A phenylalanine set in a helix among acidic residues is the landmark of this binding site on a bacterial ribosomal-protein-alanine acetyltransferase. The design facing it is a minibinder of 89 residues. Every structure and outcome here is an in silico prediction, and nothing has been measured.

Target sequence: MPLHISPLAKSHFEGLRRVLDVIAREKHYLAFFVAPAAEEAYAFYRDILTHNDSHYVALFENKVIGWCDVIRKPQAALQHVGVLGMGVHPDHRRQGIATQLMQTAIAKAWENGLTRIELTVRSDNAAAIALYERHGFTQEGLLRQGFLVDGAYFDVISMALLMEQP

Starting binder: MKEKEEYLKMFAPEAEKFMERFMKFVSKTGKENKEANRKKYEELVEEFREKIKKAGVNDEEVIQQLIDRLKGLFFQVLYKDFSPLLDES

Predicted complex (target, then binder):
């Protein structure tokens, strides 16, 4: 039963959507609380394939259990910038999967010509912030009350990683 | 064949404008208002499809890729402006 990292393929779409649903329903990490409709999600996934954006899934026993993507911004002045998103199924956390996903997705982002990768994270998610800092991300800002769930406000931290230059 | 890439490039500014229109709508209604946002989503997709057809694009595969591009931008508006997560130790 091998764990491995794979580029996104069409066979992964529903499994990926289901992992997204599990994580969204935790109400701790994502800005939405249930999976996107299949039509919406699949269109996004197909578009990733068409544009060769950085997107990788983690597979365990051929089931999707996590992902990391770095999606290029569409605006002409921002096409050097990618936005990182990732998640790991709760039953598979704390096994180094996030590190493998992130390293792979970031390497592809640089190959695709991006020079800046951005993300946001709740300020109370110390584990994720530490992970991002270990990978070279630096904090760039605090978005006060940037997250609202069940009547409670949380602050959000913006972070970025710049491609090393000689 | 580069024809698909050329059409994607040709329509990129228009898709960007449609994305901005959708962002404006969603910022007013809130991302949790799924019914209203879905209705607006479909409305804008059909408007964009008509612009593609008016421009003389008849290849259905190309049309689908252009539509998927717009839908992908809308997905980012709805679902990607805050991304998580992870547990390490």
């Amino acid at each position: 039963m091998p764990l491995h990292i794979s580029p996104l393929a069409k066979s992964h779409f529903e499994g990926l959507r289901r992992v997204l649903d599990v994580i969204a329903r935790e109400k701790h990490y994502l800005a939405f609380f249930v999976a996107p409709a299949a039509e919406e999600a699949y269109a996004f996934y197909r578009d990733i394939l068409t544009h060769n954006d950085s997107h990788y899934v983690a597979l365990f026993e051929n089931k999707v259990i996590g992902w990391c993507d770095v999606i290029r911004k569409p605006q002409a002045a921002l096409q050097h910038v990618g936005v990182l998103g990732m998640g790991v199924h709760p039953d598979h956390r704390r096994q180094g999967i996030a590190t493998q996903l992130m390293q792979t997705a970031i390497a592809k982002a640089w190959e695709n010509g991006l020079t800046r990768i951005e993300l946001t994270v709740r300020s109370d998610n110390a584990a994720a912030i530490a992970l991002y800092e270990r990978h070279g991300f630096t904090q760039e800002g605090l978005l006060r009350q940037g997250f609202l769930v069940d009547g409670a406000y949380f602050d959000v931290i913006s972070m970025a990683l710049l491609m090393e230059q000689p | 064949m580069k024809e698909k890439e050329e059409y994607l490039k040709m329509f990129a500014p228009e898709a960007e404008k449609f994305m901005e229109r959708f962002m404006k709508f969603v910022s007013k209604t809130g991302k949790e208002n799924k019914e209203a946002n879905r209705k607006k989503y479909e409305e804008l997709v059909e408007e964009f499809r008509e612009k593609i057809k008016k421009a003389g694009v008849n290849d259905e595969e190309v049309i689908q890729q252009l539509i998927d591009r717009l839908k992908g931008l809308f997905f980012q508006v709805l679902y990607k402006d805050f991304s998580p997560l992870l547990d390490e130790s």

That phenylalanine is the target's Phe44, and it shares its helix with Glu39, Glu40, Arg46 and Asp47. The binder lays its third helix along this surface. Each candidate is made from the incumbent, the best design so far, and compared with it.

What happens with G72S + K80F, in the binder's third helix and the loop after it?

Result: Predicted binding is improved, and both substitutions are carried forward. Binder Gly72 only grazes the target's Phe44 and Asp47, whereas serine rests against both and hydrogen-bonds to Asp47. At binder position 80, a salt bridge to target Asp69 gives way to a ring lying against target Phe44 and Ile71. Filling a small gap or covering nonpolar surface could each help, and the pair does not tell us which matters.

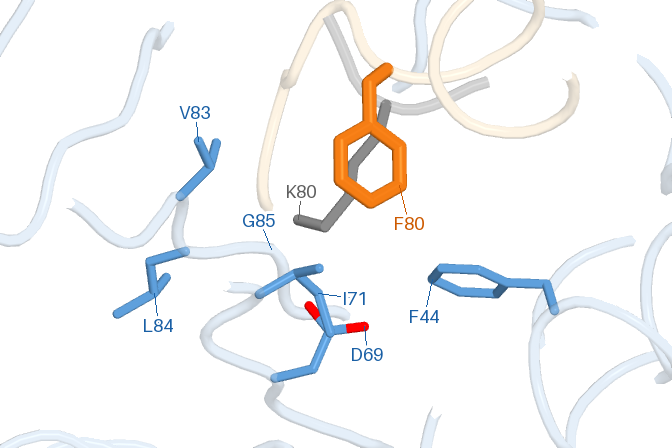
K80F near target Phe44, Asp69 and Ile71, with the old side chain gray, the new one orange and target residues blue. Here and below, any dashes link polar atoms that lie close in one sampled model; the text follows the consensus of the predictions, so the two can differ.

How does E42D + F75Y, in the second and third helices, compare?

Result: The modelled interface improves, and this candidate becomes the incumbent. Binder Tyr75 touches the target's Pro36, Glu40, Ala41 and Phe44, just as phenylalanine does. Binder Glu42 has no stable contact, and the aspartate replacing it lies near the like charge of target Glu39. These contacts do not explain the gain.

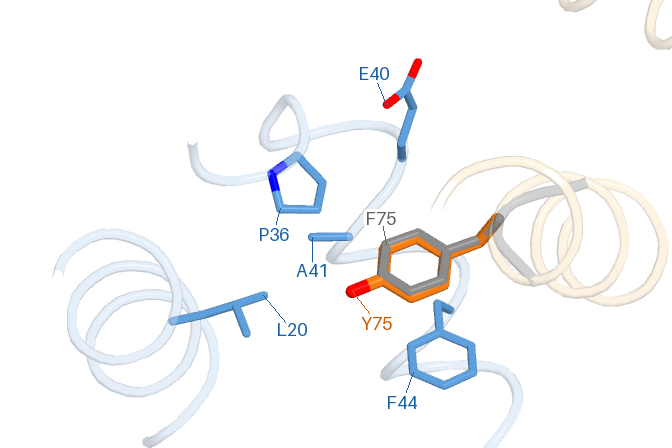
F75Y beside target Pro36, Glu40, Ala41 and Phe44.

What follows from L8W + S72F, which puts rings in the first and third helices?

Result: The candidate is much less likely to bind, by the model, and is dropped. Binder Trp8 loses the leucine's contact with target His51. Binder Phe72 reaches target Ile71 as well as Phe44 and Asp47, but cannot make the serine's hydrogen bond. Binder Asp68 also comes away from target Ala43. Crowding at position 72 is a plausible cause, though the tryptophan may share the blame.

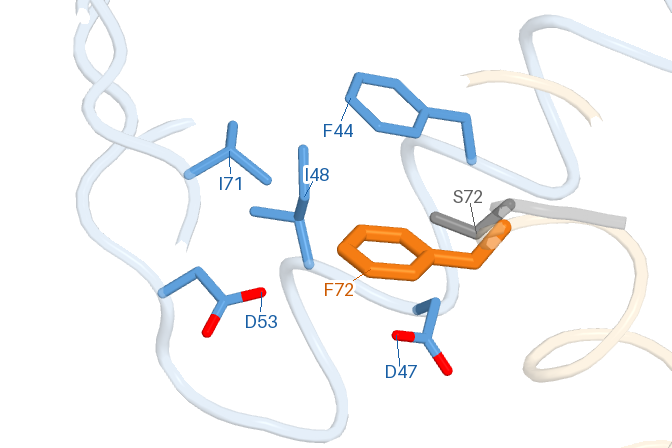
S72F among target Phe44, Asp47 and Ile71.

What does D68Q do in the third helix?

Result: Predicted binding is sharply reduced, so the aspartate stays. Binder Asp68 sits against the target's Ala43 and Arg46 and forms a salt bridge with the arginine. Glutamine touches target Arg46 and Asp47 and hydrogen-bonds to Thr50 and the Arg46 backbone, while binder Gln65 loses its hold on Thr50. Since this substitution comes alone, it suggests that neutral hydrogen bonds are a poor exchange for the charge pair.

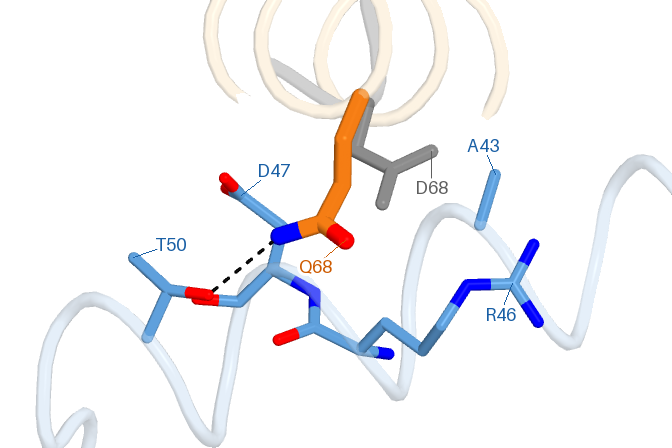
D68Q with target Ala43, Arg46, Asp47 and Thr50.

And L85P + D87E, in the binder's tail?

Result: Predicted binding is essentially unchanged, and the incumbent stands. Binder Leu85 touches target Val121 and binder Asp87 brushes target Arg94, but neither replacement finds a lasting partner. The tail's contacts already differ from those in the starting design, so it probably has no fixed seat.

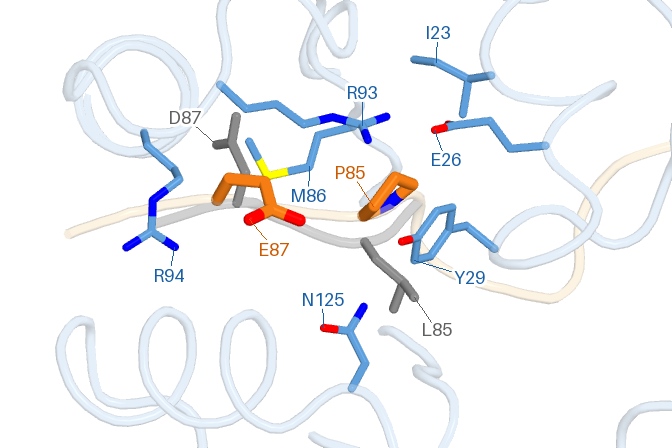
L85P + D87E, shown with target Tyr29, Met86, Arg93 and Arg94.

Where does L8F + Y75F lead?

Result: The model finds this candidate about as likely to bind as the incumbent, which is kept. Binder Phe8 retains target His51 and adds Thr50, while binder Phe75 has the same neighbors as the tyrosine. Unless the substitutions offset each other, the hydroxyl at position 75 matters little, which leaves the earlier gain from E42D + F75Y unexplained.

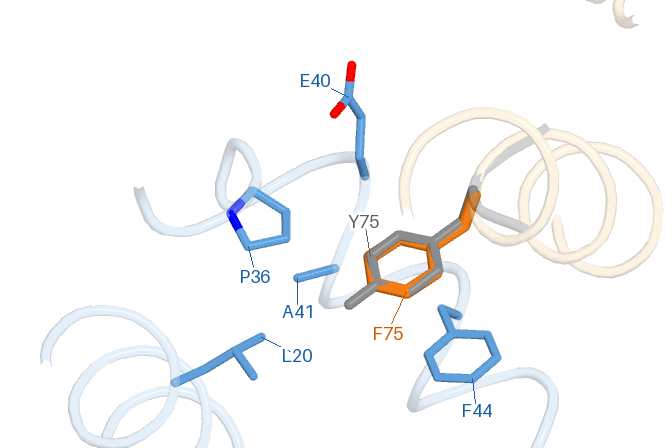
Y75F beside target Pro36, Glu40, Ala41 and Phe44.

What comes of Y79I + F82Y, around the end of the third helix?

Result: The modelled interface deteriorates, and neither substitution is kept. Binder Tyr79 spans the target's Phe32 and Pro36 and hydrogen-bonds to Glu40, but isoleucine reaches only Phe32. Binder Phe82 touches target Ala31, Phe147 and Val156, of which tyrosine keeps just Phe147. Binder Arg38 also loses its salt bridge to target Glu39. Thinner contact at either substituted position could account for the decline.

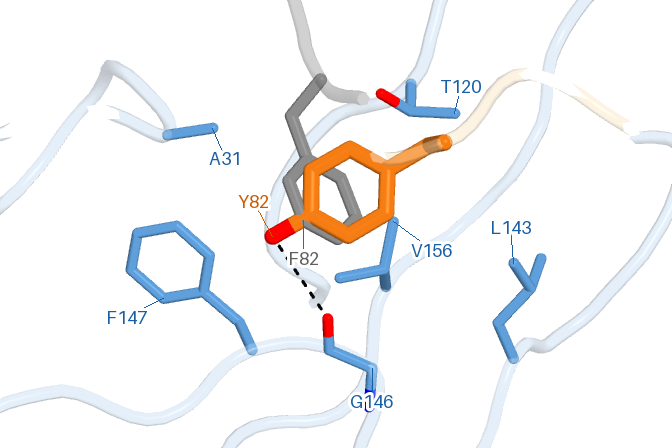
F82Y near target Ala31, Phe147 and Val156, with the old binder laid onto the new pose.

How does the binder fare with L78F + F80L?

Result: It is predicted to bind more weakly, so the incumbent remains. Binder Leu78 skims target Glu40, and phenylalanine there finds no steady partner. Binder Leu80 keeps target Phe44 and Ile71 but loses Val83, which the larger ring reaches. Target Glu40 also loses its contact with binder Tyr41 and its hydrogen bond with binder Tyr79, so the cost may lie beyond the substituted positions.

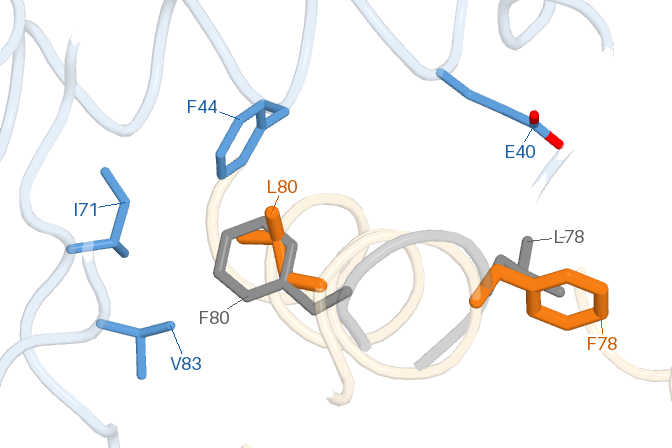
L78F + F80L with target Glu40, Phe44, Ile71 and Val83.

What is the effect of E16L, in the first helix?

Result: This candidate is predicted to bind more tightly and takes over as the incumbent. Binder Glu16 lies against target Gln75, whereas leucine settles on the neighboring Pro74. A proline ring offers nonpolar surface, which probably suits leucine well. With no accompanying substitution, the gain belongs to E16L.

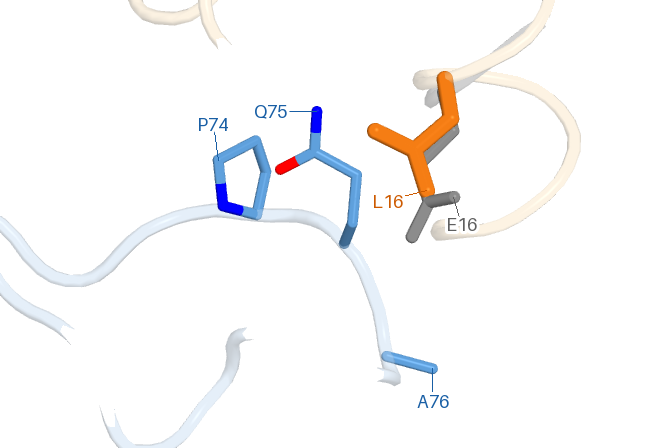
E16L beside target Pro74 and Gln75.

What about L8H + Y79V?

Result: Predicted binding is reduced, and the pair is set aside. Binder His8 only brushes target Thr50 and His51, where leucine rests firmly on His51. Binder Val79 keeps target Phe32 but gives up Pro36 and Glu40, hydrogen bond included, and the binder shifts on the target. Like isoleucine, valine seems too short to do the tyrosine's job, although its effect is not isolated.

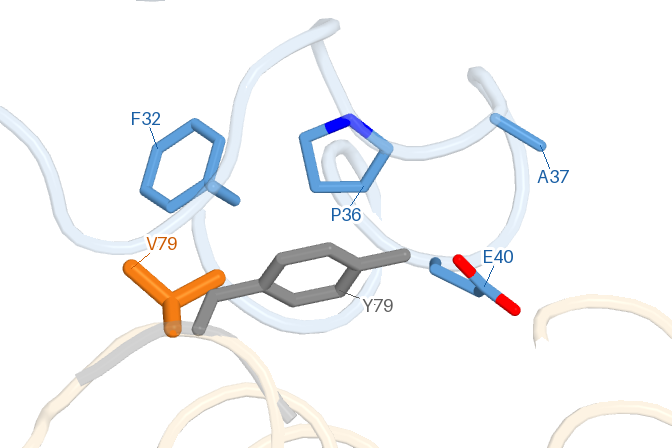
Y79V with target Phe32, Pro36 and Glu40.

How does E5Q + Q76M, in the first and third helices, turn out?

Result: The modelled interface is neither better nor worse, and the incumbent holds. Binder Glu5 has no regular partner, and glutamine merely grazes target Thr50. Binder Gln76 lightly touches target Ile71 and Pro74, and methionine adds equally faint contact with Phe44 and Arg72. Such glancing contacts appear to count for little.

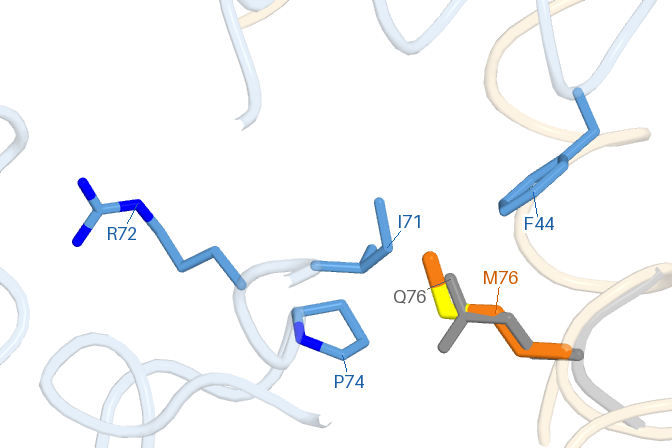
Q76M near target Phe44, Ile71, Arg72 and Pro74.

What happens when Y41R + F80R exchanges aromatic side chains for arginines?

Result: Predicted binding stays about level, and the substitutions are not adopted. Binder Arg41 keeps the tyrosine's contact with target Glu40 and forms salt bridges to Glu39 and Glu40, while binder Arg38 loses those same bridges. Binder Arg80 trades packing on target Phe44, Ile71 and Val83 for a salt bridge to Asp69 and a hydrogen bond to the Val83 backbone. The pose moves, and binder Leu8 leaves target His51. Gains and losses may cancel, but position 80 evidently need not be aromatic in this setting.

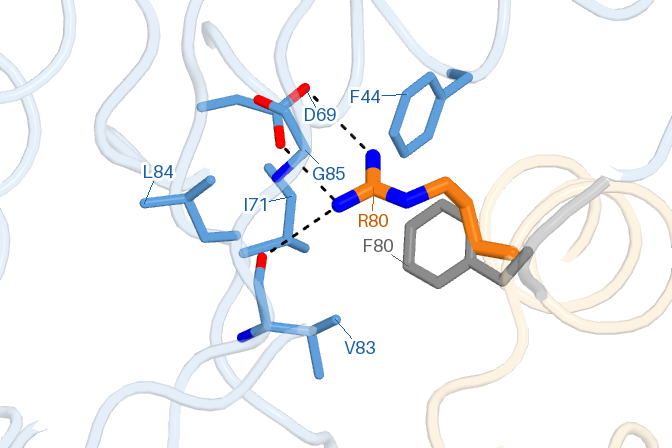
F80R among target Phe44, Asp69, Ile71 and Val83.

How does Q65N + Y75W, both in the third helix, compare?

Result: The candidate is less likely to bind, by the model, and is not kept. The shorter binder Asn65 has only a faint version of the glutamine's contact with target Thr50. Binder Trp75 keeps the tyrosine's neighbors and adds target Leu20, but the binder shifts and its Tyr79 no longer packs against target Glu40. The larger ring may unsettle the fit, or the weaker contact at position 65 may be responsible.

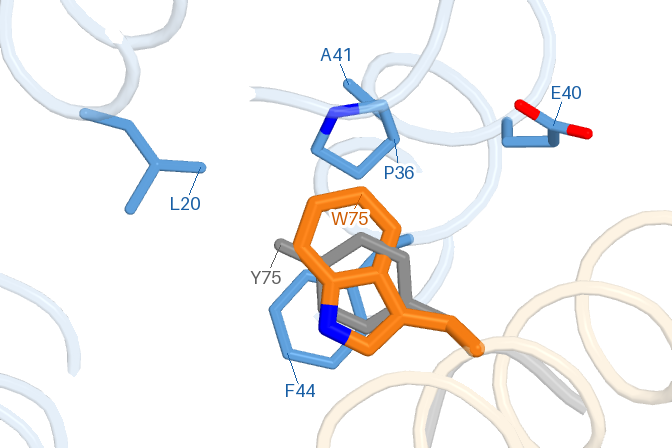
Y75W with target Leu20, Pro36, Glu40, Ala41 and Phe44.

What does R38F + L85F bring to the second helix and the tail?

Result: The model predicts weaker binding, leaving the incumbent in place. Binder Phe38 still touches target Glu40 but lacks the arginine's salt bridges to Glu39 and Glu40. Binder Leu85, now just skimming target Lys73, Gln75 and Leu78, becomes a phenylalanine with no stable contact, and the pose changes. Given the tail's apparent looseness, the missing charge is the likelier cause.

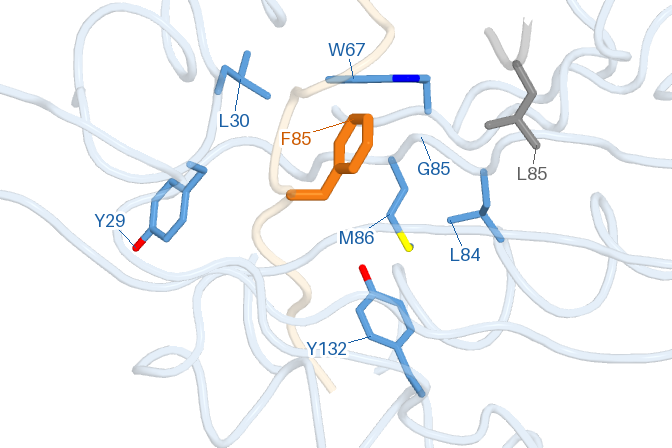
L85F, shown with target Tyr29, Leu30 and Met86, with the old binder laid onto the new pose.

And R38H + Y41H, both in the second helix?

Result: The modelled interface worsens, and both histidines are discarded. Binder His38 makes no salt bridges and hardly reaches target Glu40, while binder His41 loses the tyrosine's contact with that residue. Histidine is shorter than arginine and mostly uncharged at neutral pH. This fits the idea that the target's glutamates favor a positive partner from this helix.

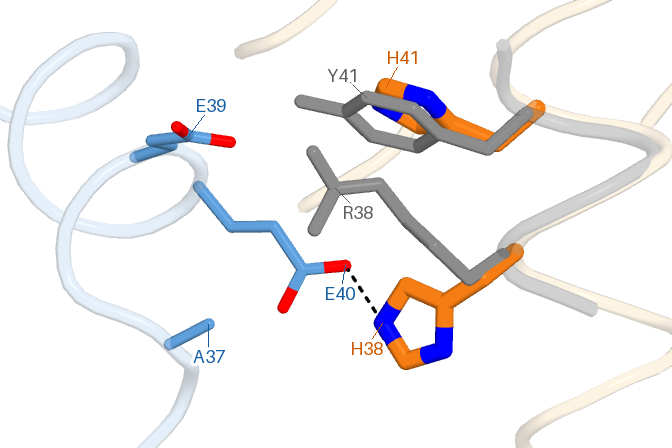
R38H + Y41H facing target Glu39 and Glu40.

What follows from L8I + D68V?

Result: Predicted binding falls steeply, and the incumbent is retained. Binder Ile8 loses target His51. Binder Val68 gives up the salt bridge to target Arg46 and only grazes Glu39 and Ala43, and the binder shifts. The isoleucine may contribute, but the outcome echoes D68Q, which also removes the negative charge.

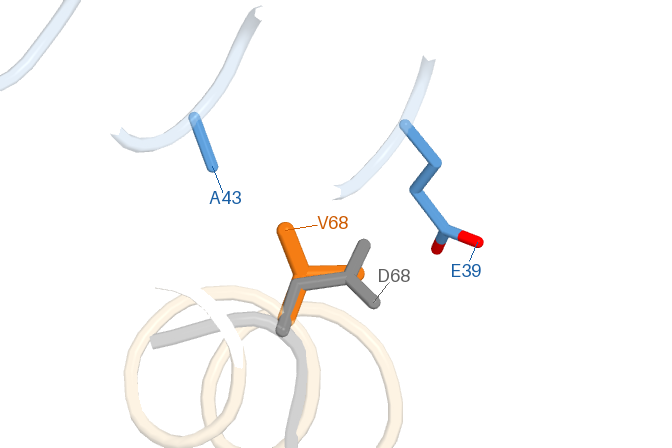
D68V near target Glu39 and Ala43, with the old binder laid onto the new pose.

What does R69T do in the third helix?

Result: The candidate is predicted to bind more weakly, so the arginine stays. Binder Arg69 forms a salt bridge with target Asp47 and leans on His51. Threonine keeps the histidine contact but offers Asp47 only a hydrogen bond. As at position 68, a neutral partner appears to serve less well than an opposite charge.

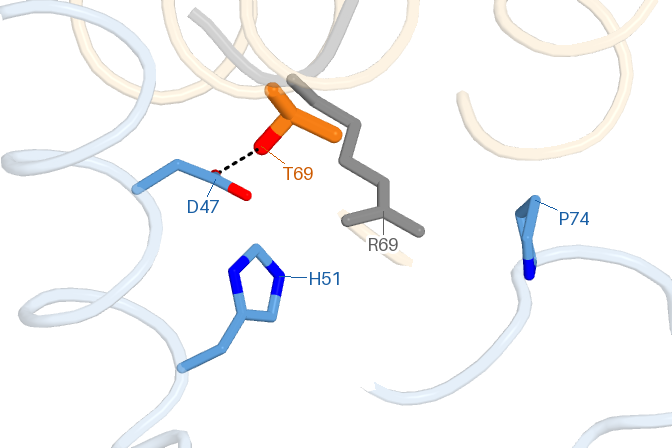
R69T beside target Asp47 and His51.

Where does L16F + Y79R lead?

Result: The modelled interface deteriorates markedly, and the pair is rejected. Binder Phe16 keeps target Pro74 and adds Gln75. Binder Arg79 touches only target Phe32, losing Pro36 and Glu40 and forming no salt bridge with the glutamate. The pose shifts, separating binder Leu8 from target His51 and binder Arg38 from target Glu39. Arginine is long, so length alone seems not to replace the tyrosine, though Phe16 may share the cost.

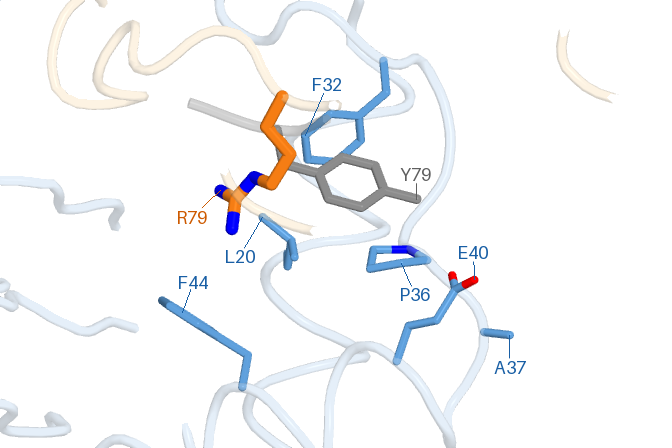
Y79R with target Phe32, Pro36 and Glu40.

The best design overall carries E16L + E42D + G72S + F75Y + K80F. It is far more likely to bind than the starting design, by the model, and its interface is predicted with confidence.

Final binder: MKEKEEYLKMFAPEALKFMERFMKFVSKTGKENKEANRKKYDELVEEFREKIKKAGVNDEEVIQQLIDRLKSLFYQVLYFDFSPLLDES

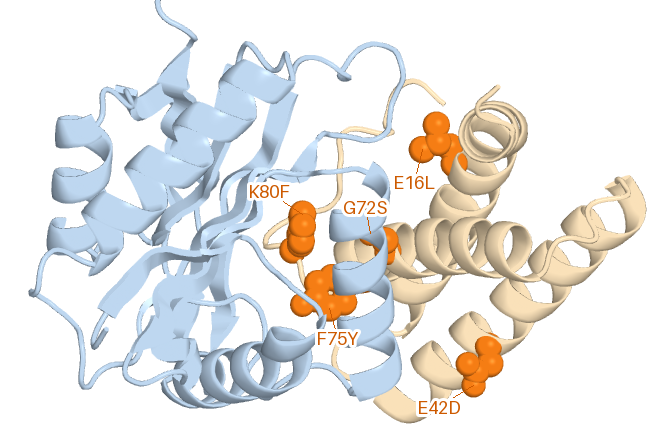
The final complex, with the target pale blue, the binder pale orange and side chains that differ from the start as orange spheres.

For this target, the predictions favor matched charges along the helix bearing Phe44. The clearest cases are binder Asp68 opposite target Arg46 and binder Arg69 opposite target Asp47, and neutral replacements are best avoided at both. With less certainty, they favor an arginine at binder position 38 or 41 facing target Glu39 and Glu40. Leucine is preferred to glutamate at binder position 16, against target Pro74.

The remaining preferences rest on paired substitutions. Binder position 72 suits a small hydrogen-bonding serine, and position 75 a phenylalanine or tyrosine beside target Pro36 and Phe44. Position 79 does best with tyrosine, spanning target Phe32, Pro36 and Glu40, since every candidate that replaces it has reduced predicted binding. Position 80 accepts phenylalanine against target Phe44, Ile71 and Val83, although arginine reaching Asp69 is tolerated alongside Y41R. The predictions discourage a ring at binder position 72 or tryptophan at 75, and give little reason to pursue glancing contacts or the loose end of the tail.